Side-chain substitutions in a minibinder against endoribonuclease YbeY

The starting design is a 64-residue minibinder that lays its third helix across strands and a helix of endoribonuclease YbeY from Acidobacteriota, while its N-terminal loop and first helix rest against that same target helix. All structures here are predicted, and every binding outcome is computed from them rather than measured.

Target sequence: MRAHDVQIKWERRPSSPAAAHLRYAVAGVLESLDSPPSEVHILVTDDQRIRELNRQYRQIDEATDVLSFPDGDELPDGRILLGQLVISRDMARVQADRAGHGEIRELEELTVHGVLHLMGYDHAQDHGEMDELELKLRRDVLR

Starting design: MELPEELKEYLASGLGMTEEEFEAWFQEALERMVGPVDPDDPESRRAFRRLVMEALWLAFDRQQ

A model of the two together, with the target as the first chain:
Amino acid sequence: MRAHDVQIKWERRPSSPAAAHLRYAVAGVLESLDSPPSEVHILVTDDQRIRELNRQYRQIDEATDVLSFPDGDELPDGRILLGQLVISRDMARVQADRAGHGEIRELEELTVHGVLHLMGYDHAQDHGEMDELELKLRRDVLR
Amino acid sequence: MELPEELKEYLASGLGMTEEEFEAWFQEALERMVGPVDPDDPESRRAFRRLVMEALWLAFDRQQ
Repeated sequence: MRAHDVQIKWERRPSSPAAAHLRYAVAGVLESLDSPPSEVHILVTDDQRIRELNRQYRQIDEATDVLSFPDGDELPDGRILLGQLVISRDMARVQADRAGHGEIRELEELTVHGVLHLMGYDHAQDHGEMDELELKLRRDVLR
Repeated sequence: MELPEELKEYLASGLGMTEEEFEAWFQEALERMVGPVDPDDPESRRAFRRLVMEALWLAFDRQQ
């Protein structure tokens, strides 16, 4: 069976058990949406780095929780590189505390959100359809 | 098309280059991707973004 592939790198920190959770979350979303075999890259960084990227590509000089960078090229093994997610671990920690759940759960939720953007969903152009799908995926995939 | 100075410093350091070496490498790589670079061409902008992401990807593992 051709599986989806997820590559994750963590700035300044060794990888944690979270990597397996994030891989599972990505695979679950892609399977639920019947995506062709795909690859996703995730960079987990801090508020400073994501702020610089947000300024560079969206002209917003502020930190944010996740940025999505769609790609679409076919890789040598036939998978489609959906693109890259960049996640602020700093923001994830703050949001996890406020939501009353652990950091890994927050990273999973941000990953679901980001993958939907890589697949072309966009909050600004729908009538809440992405929000409804995202909530369904959180219930179905992240349990 | 320019990188913010702080990001350029970060990437150059992470790749083991001076900023001057990084700038030369980045420009040469971008030209290999798209030929003559045109800031108004969407393909040039996409290539620029993709190259920045690749450089970040390579820089992230230097402390592992």

On the binder's third helix, Val52, Met53, Leu56, Trp57 and Phe60 form a hydrophobic face. At one end, binder Arg46 and Arg50 pair with target Asp71 and Asp73; at the other, binder Asp61 pairs with target Lys9. Binder Glu2 and Pro4 meet target Gln56. Each step makes one substitution in the incumbent, the best design so far.

The first step, R49F, leaves predicted binding about the same. Binder Arg49, in the third helix, lies against target Tyr57 and Phe69 and hydrogen-bonds to the backbone of Pro70. Phenylalanine keeps Tyr57 and reaches Gln56 but gives up the others, while binder Val52 loses Tyr57. Gains and losses appear to cancel, and the starting design stays.

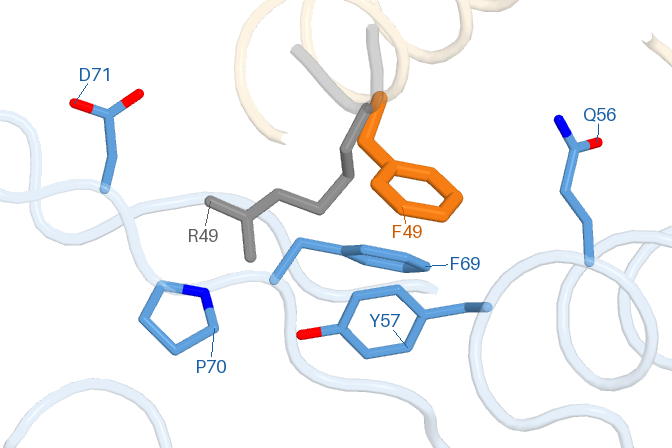
R49F beside target Gln56, Tyr57, Phe69 and Pro70, with the old side chain in gray, the new one in orange and target residues in blue. Here and below, any dashes link polar atoms that lie close in one sampled model; some don't hold up in repeat predictions, and the text doesn't count them.

With Y10R, predicted binding is weaker. Tyr10, in the binder's first helix, rests on the target's Arg49, and the variant cannot be placed with confidence. Exchanging an aromatic ring for a positive charge beside an arginine plausibly removes packing and adds repulsion.

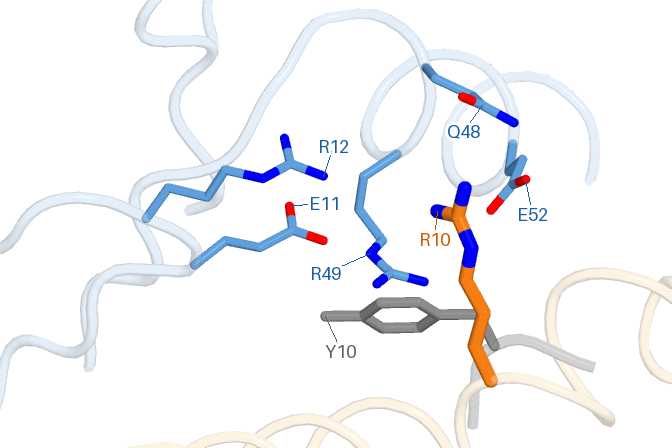
Y10R near target Glu11, Arg49 and Glu52.

L7A is expected to reduce affinity. Leu7, also in the first helix, only grazes target Arg49, Glu52 and Leu53, yet alanine leaves the binding mode uncertain. Such light contacts do not explain the loss, though leucine may help hold the binder's own helices together.

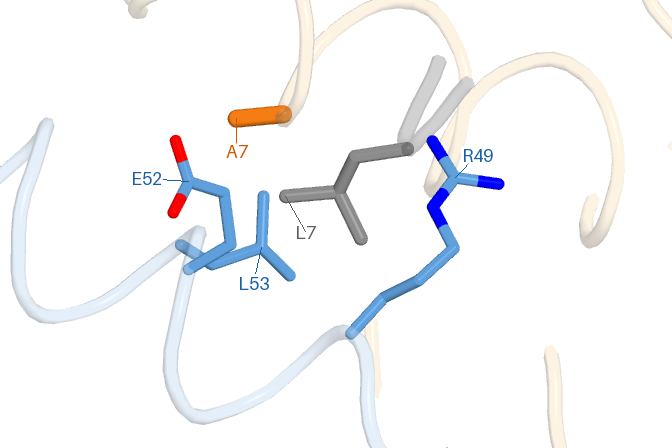
L7A with target Arg49, Glu52 and Leu53.

The predicted effect of F60H is negative. Binder Phe60, late in the third helix, sits against target Lys9, Trp10, Glu11 and Leu43. No reliable arrangement emerges with histidine, whose smaller, more polar ring is probably a poor cover for the leucine and its neighbours.

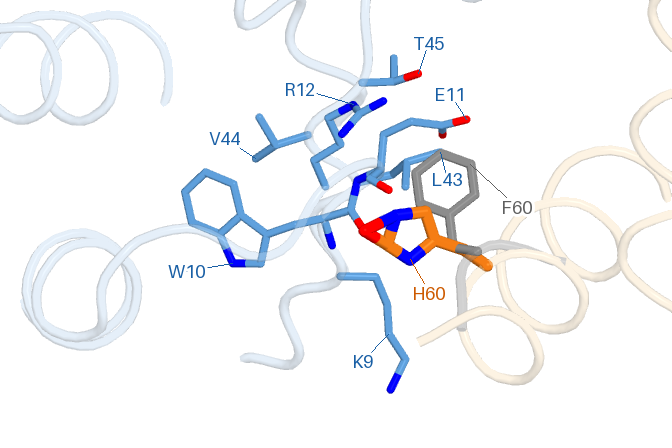
F60H among target Lys9, Trp10, Glu11 and Leu43.

Q64S makes no appreciable difference to predicted binding. The binder's C-terminal glutamine brushes target Trp10, and serine brushes Trp10 and Glu11. Neither engages firmly, so there seems little to gain or lose in the exchange.

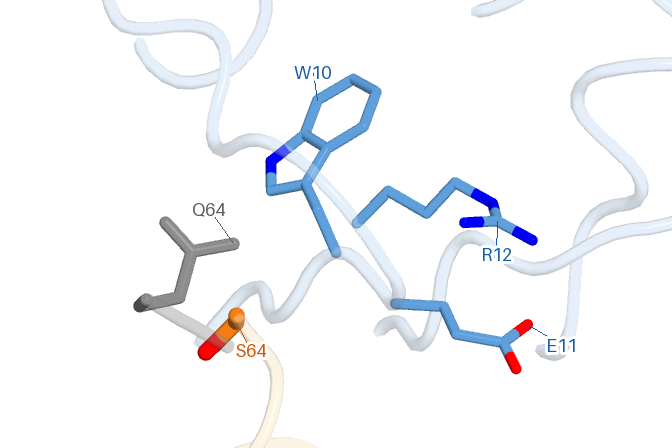
Q64S near target Trp10, Glu11 and Arg12, with the old binder laid onto the new pose.

For L3F, the predicted effect is neutral. In the binder's N-terminal loop, either side chain only skims target Gln56. Binder Leu7 gains packing on target Glu52, but binder Glu6 approaches that same negative charge, and the larger ring itself finds no new surface to cover.

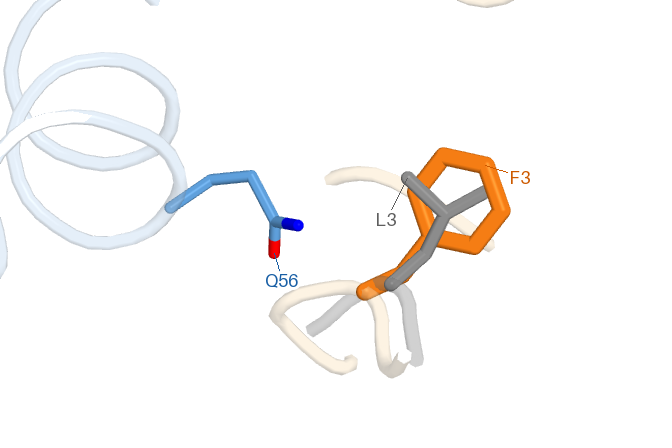
L3F beside target Gln56.

M53Q weakens predicted binding. Binder Met53, midway along the third helix, nestles against Phe69 and Gln84 on the target's strands. Glutamine has a similar length but gives no dependable pose, which suggests that the site needs a nonpolar side chain and that reach alone is insufficient.

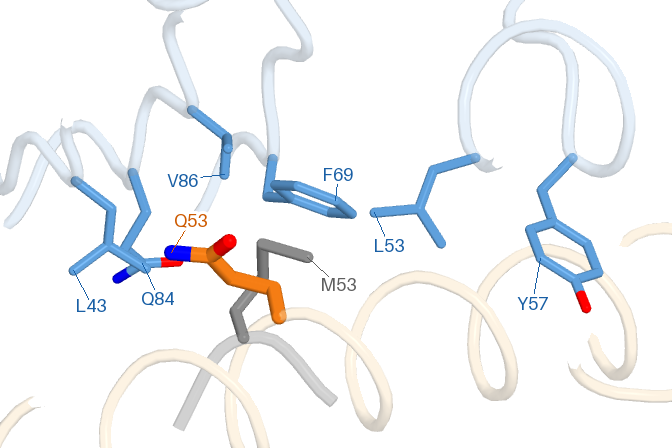
M53Q amid target Leu43, Phe69, Gln84 and Val86.

Expected affinity holds steady with F48M. Phe48, in the binder's third helix, makes only glancing contact with target Gln56 and Tyr57, and methionine does likewise. The aromatic ring appears dispensable at this edge of the interface.

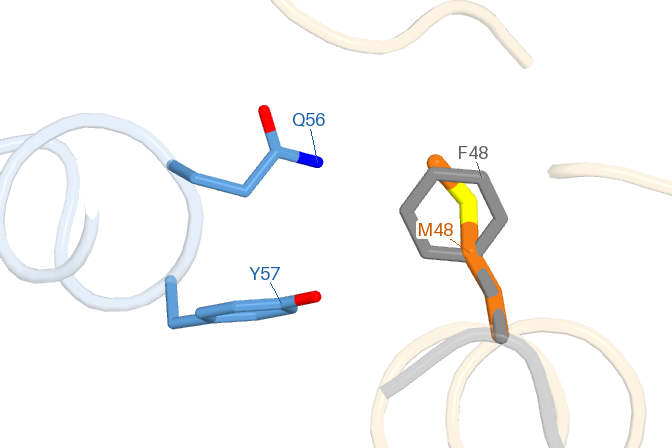
F48M next to target Gln56 and Tyr57.

D61S has a neutral predicted effect. Binder Asp61 lies against target Lys9 and forms a salt bridge with it, whereas serine offers a hydrogen bond. An uncharged polar partner seems to serve this lysine about as well.

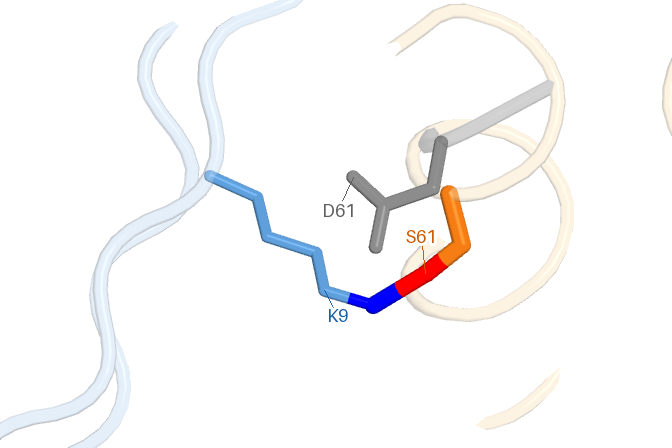
D61S facing target Lys9.

Predicted binding is weaker after R50L. Binder Arg50 forms salt bridges with target Asp71 and Asp73, and with leucine the complex is no longer confidently modelled. A hydrocarbon side chain cannot pair with these carboxylates, the likely source of the loss.

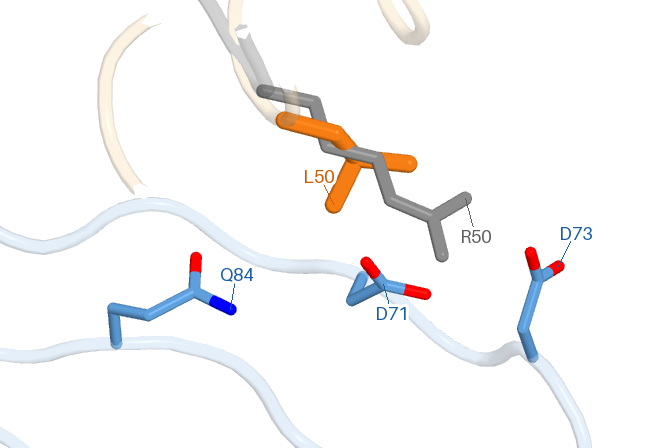
R50L with target Asp71, Asp73 and Gln84.

R46Q leaves expected affinity essentially unchanged. Binder Arg46 bridges the same target aspartates from one helical turn earlier, and glutamine makes no lasting contact with the target. Since even a few further losses elsewhere are tolerated, this arginine appears less important than binder Arg50.

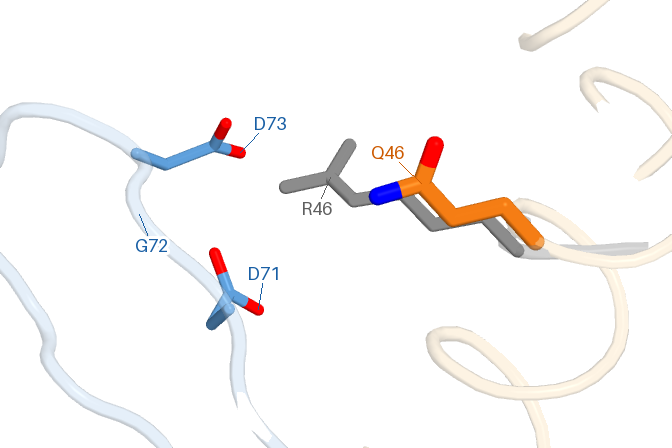
R46Q near target Asp71, Gly72 and Asp73.

R46K is expected to enhance affinity, and the variant becomes the incumbent. Lysine retains the salt bridges to target Asp71 and Asp73, and also lies against Asp71 and hydrogen-bonds to its backbone. This apparently outweighs the loss of binder Arg50's packing on Asp73 and of binder Trp57's backbone hydrogen bond to target Lys9. Because removing the charge was neutral, the benefit probably comes from the way lysine fits this loop.

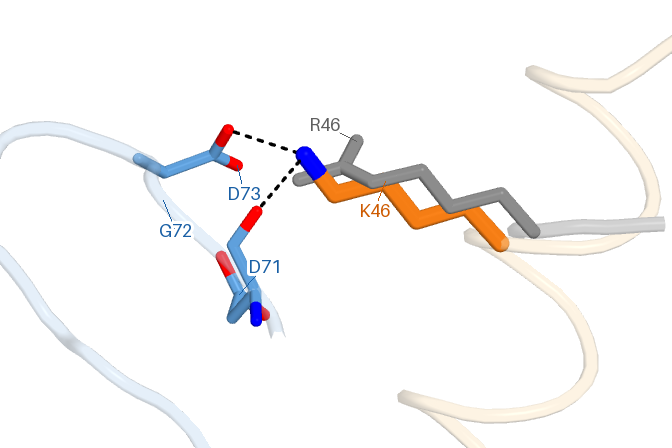
R46K near target Asp71, Gly72 and Asp73.

On the R46K incumbent, F48L yields similar predicted binding and is not kept. Binder Phe48 now rests on target Tyr57, while leucine only brushes Gln56 and Tyr57, and binder Glu2 loses its backbone hydrogen bond to Gln56. As with methionine, another hydrophobic residue seems adequate here.

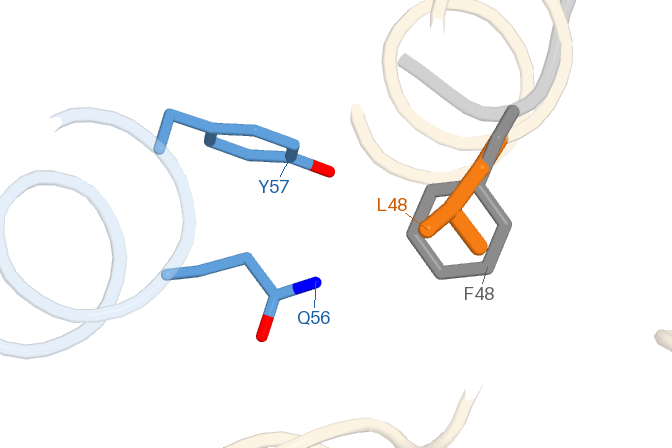
F48L next to target Gln56 and Tyr57.

E6F has a negative predicted effect. Glu6, in the binder's first helix, sits close to the like charge of target Glu52, and phenylalanine replaces that apparent repulsion with packing. Binder Glu2 loses its bond to target Gln56, but the same loss was tolerated with F48L, so the contacts leave this result unexplained.

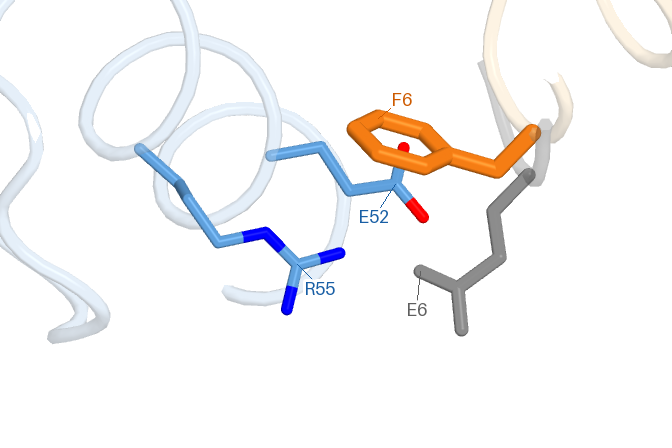
E6F with target Glu52 and Arg55.

M53E makes predicted binding far weaker. In the incumbent, binder Met53 contacts target Leu53, Phe69 and Gln84; with glutamate, no trustworthy placement is found. Burying a carboxylate among nonpolar groups generally costs more than burying an amide, which would account for a larger setback than that of M53Q.

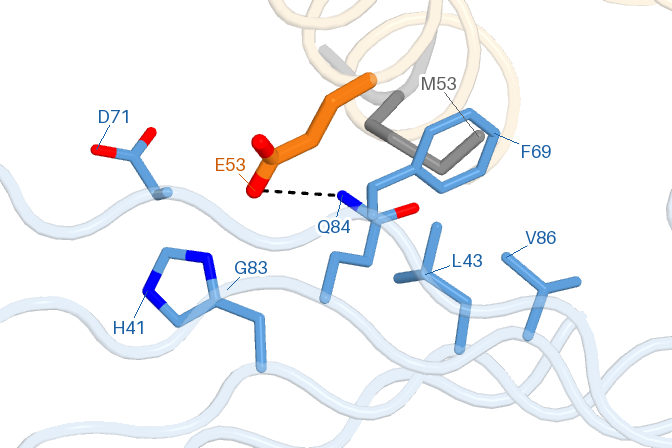
M53E amid target Leu43, Phe69, Gln84 and Val86.

Y10Q is expected to reduce affinity. Binder Tyr10 now hydrogen-bonds to target Glu11 as well as lying on target Arg49. Glutamine instead hydrogen-bonds to Arg49 and Glu52, and binder Glu2 loses its bond to target Gln56. Taken with Y10R, this suggests that flexible polar side chains do not replace the broad tyrosine ring, even when they find partners.

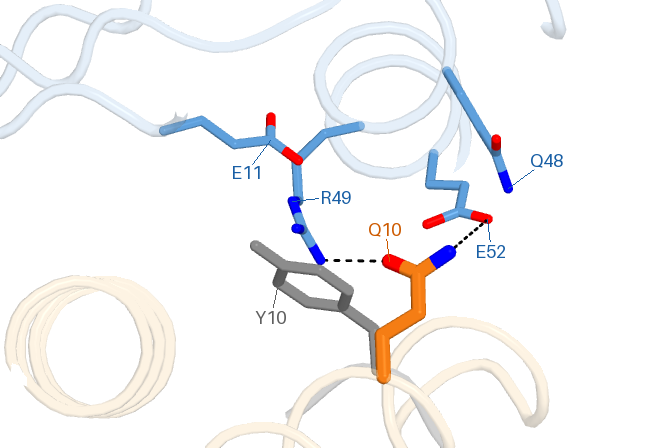
Y10Q near target Glu11, Arg49 and Glu52.

With P4I, predicted binding is far stronger, and the substitution joins R46K in the incumbent. Pro4, in the binder's N-terminal loop, packs only against target Gln56. Isoleucine spreads across Glu52, Arg55 and Gln56 and adds a backbone hydrogen bond to Gln56. Nearby, binder Glu6 settles onto target Glu52, and binder Leu7 onto target Leu53 and Gln56, although binder Met53 loses Leu53. Proline lacks an amide hydrogen and restricts the backbone, so its replacement may both permit the new bond and let this segment lie closer to the target helix.

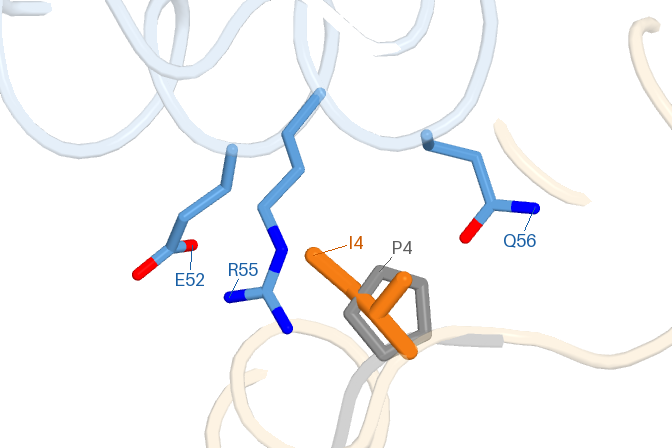
P4I alongside target Glu52, Arg55 and Gln56.

Applied to P4I+R46K, R49F has a positive predicted effect and is carried forward. Here binder Arg49 contacts target Tyr57 and Phe69 but has no hydrogen bond to Pro70 to surrender. Phenylalanine keeps both aromatic partners and adds Gln56. Binder Arg45 also gains packing on Tyr57 and a hydrogen bond to its backbone, and binder Phe48 meets Gln56. The substitution was neutral in the starting design, so its value seems to depend on how the surrounding interface is seated.

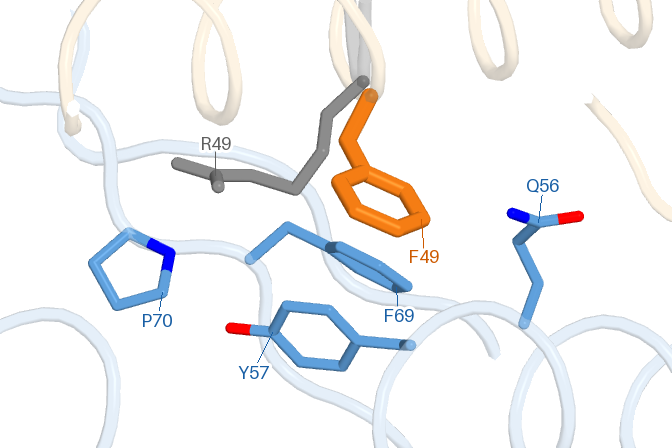
R49F beside target Gln56, Tyr57, Phe69 and Pro70.

The best design overall is P4I+R46K+R49F, with a confidently modelled interface and far stronger predicted binding than the start.

Final design: MELIEELKEYLASGLGMTEEEFEAWFQEALERMVGPVDPDDPESRKAFFRLVMEALWLAFDRQQ

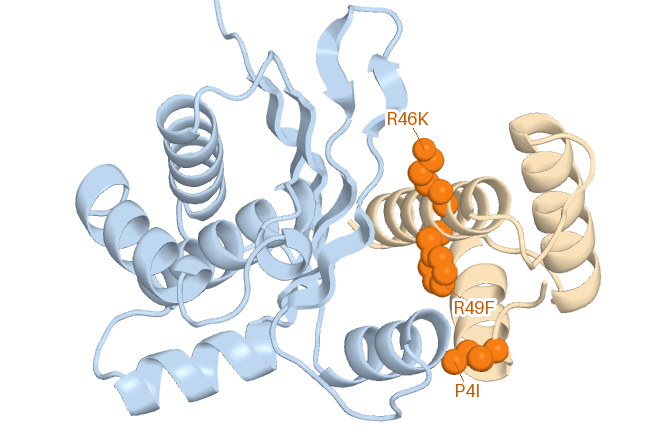
The whole final complex, with the target in pale blue, the binder in pale orange and the side chains of P4I+R46K+R49F as orange spheres.

Against this target, the predictions favor a hydrophobic helical face over the strands. Binder Met53 lies among target Leu43, Leu53, Phe69, Gln84 and Val86, and binder Phe60 covers target Lys9 to Glu11 and Leu43, with the untested Leu56 and Trp57 between them. Target Asp71 and Asp73 are best met by positive side chains, lysine at binder position 46 and arginine at 50. Along the target helix, the preferred binder residues are a branched hydrophobic Ile4 with its backbone free to hydrogen-bond, a full-sized Leu7, an aromatic Tyr10 and, with Ile4 and Lys46 present, an aromatic Phe49.

Binder positions 3, 48, 61 and 64 tolerate the replacements tried. The predictions disfavor polar residues at 53, above all an acidic one, as well as histidine at 60, leucine at 50, alanine at 7, phenylalanine at 6 and loss of the ring at 10.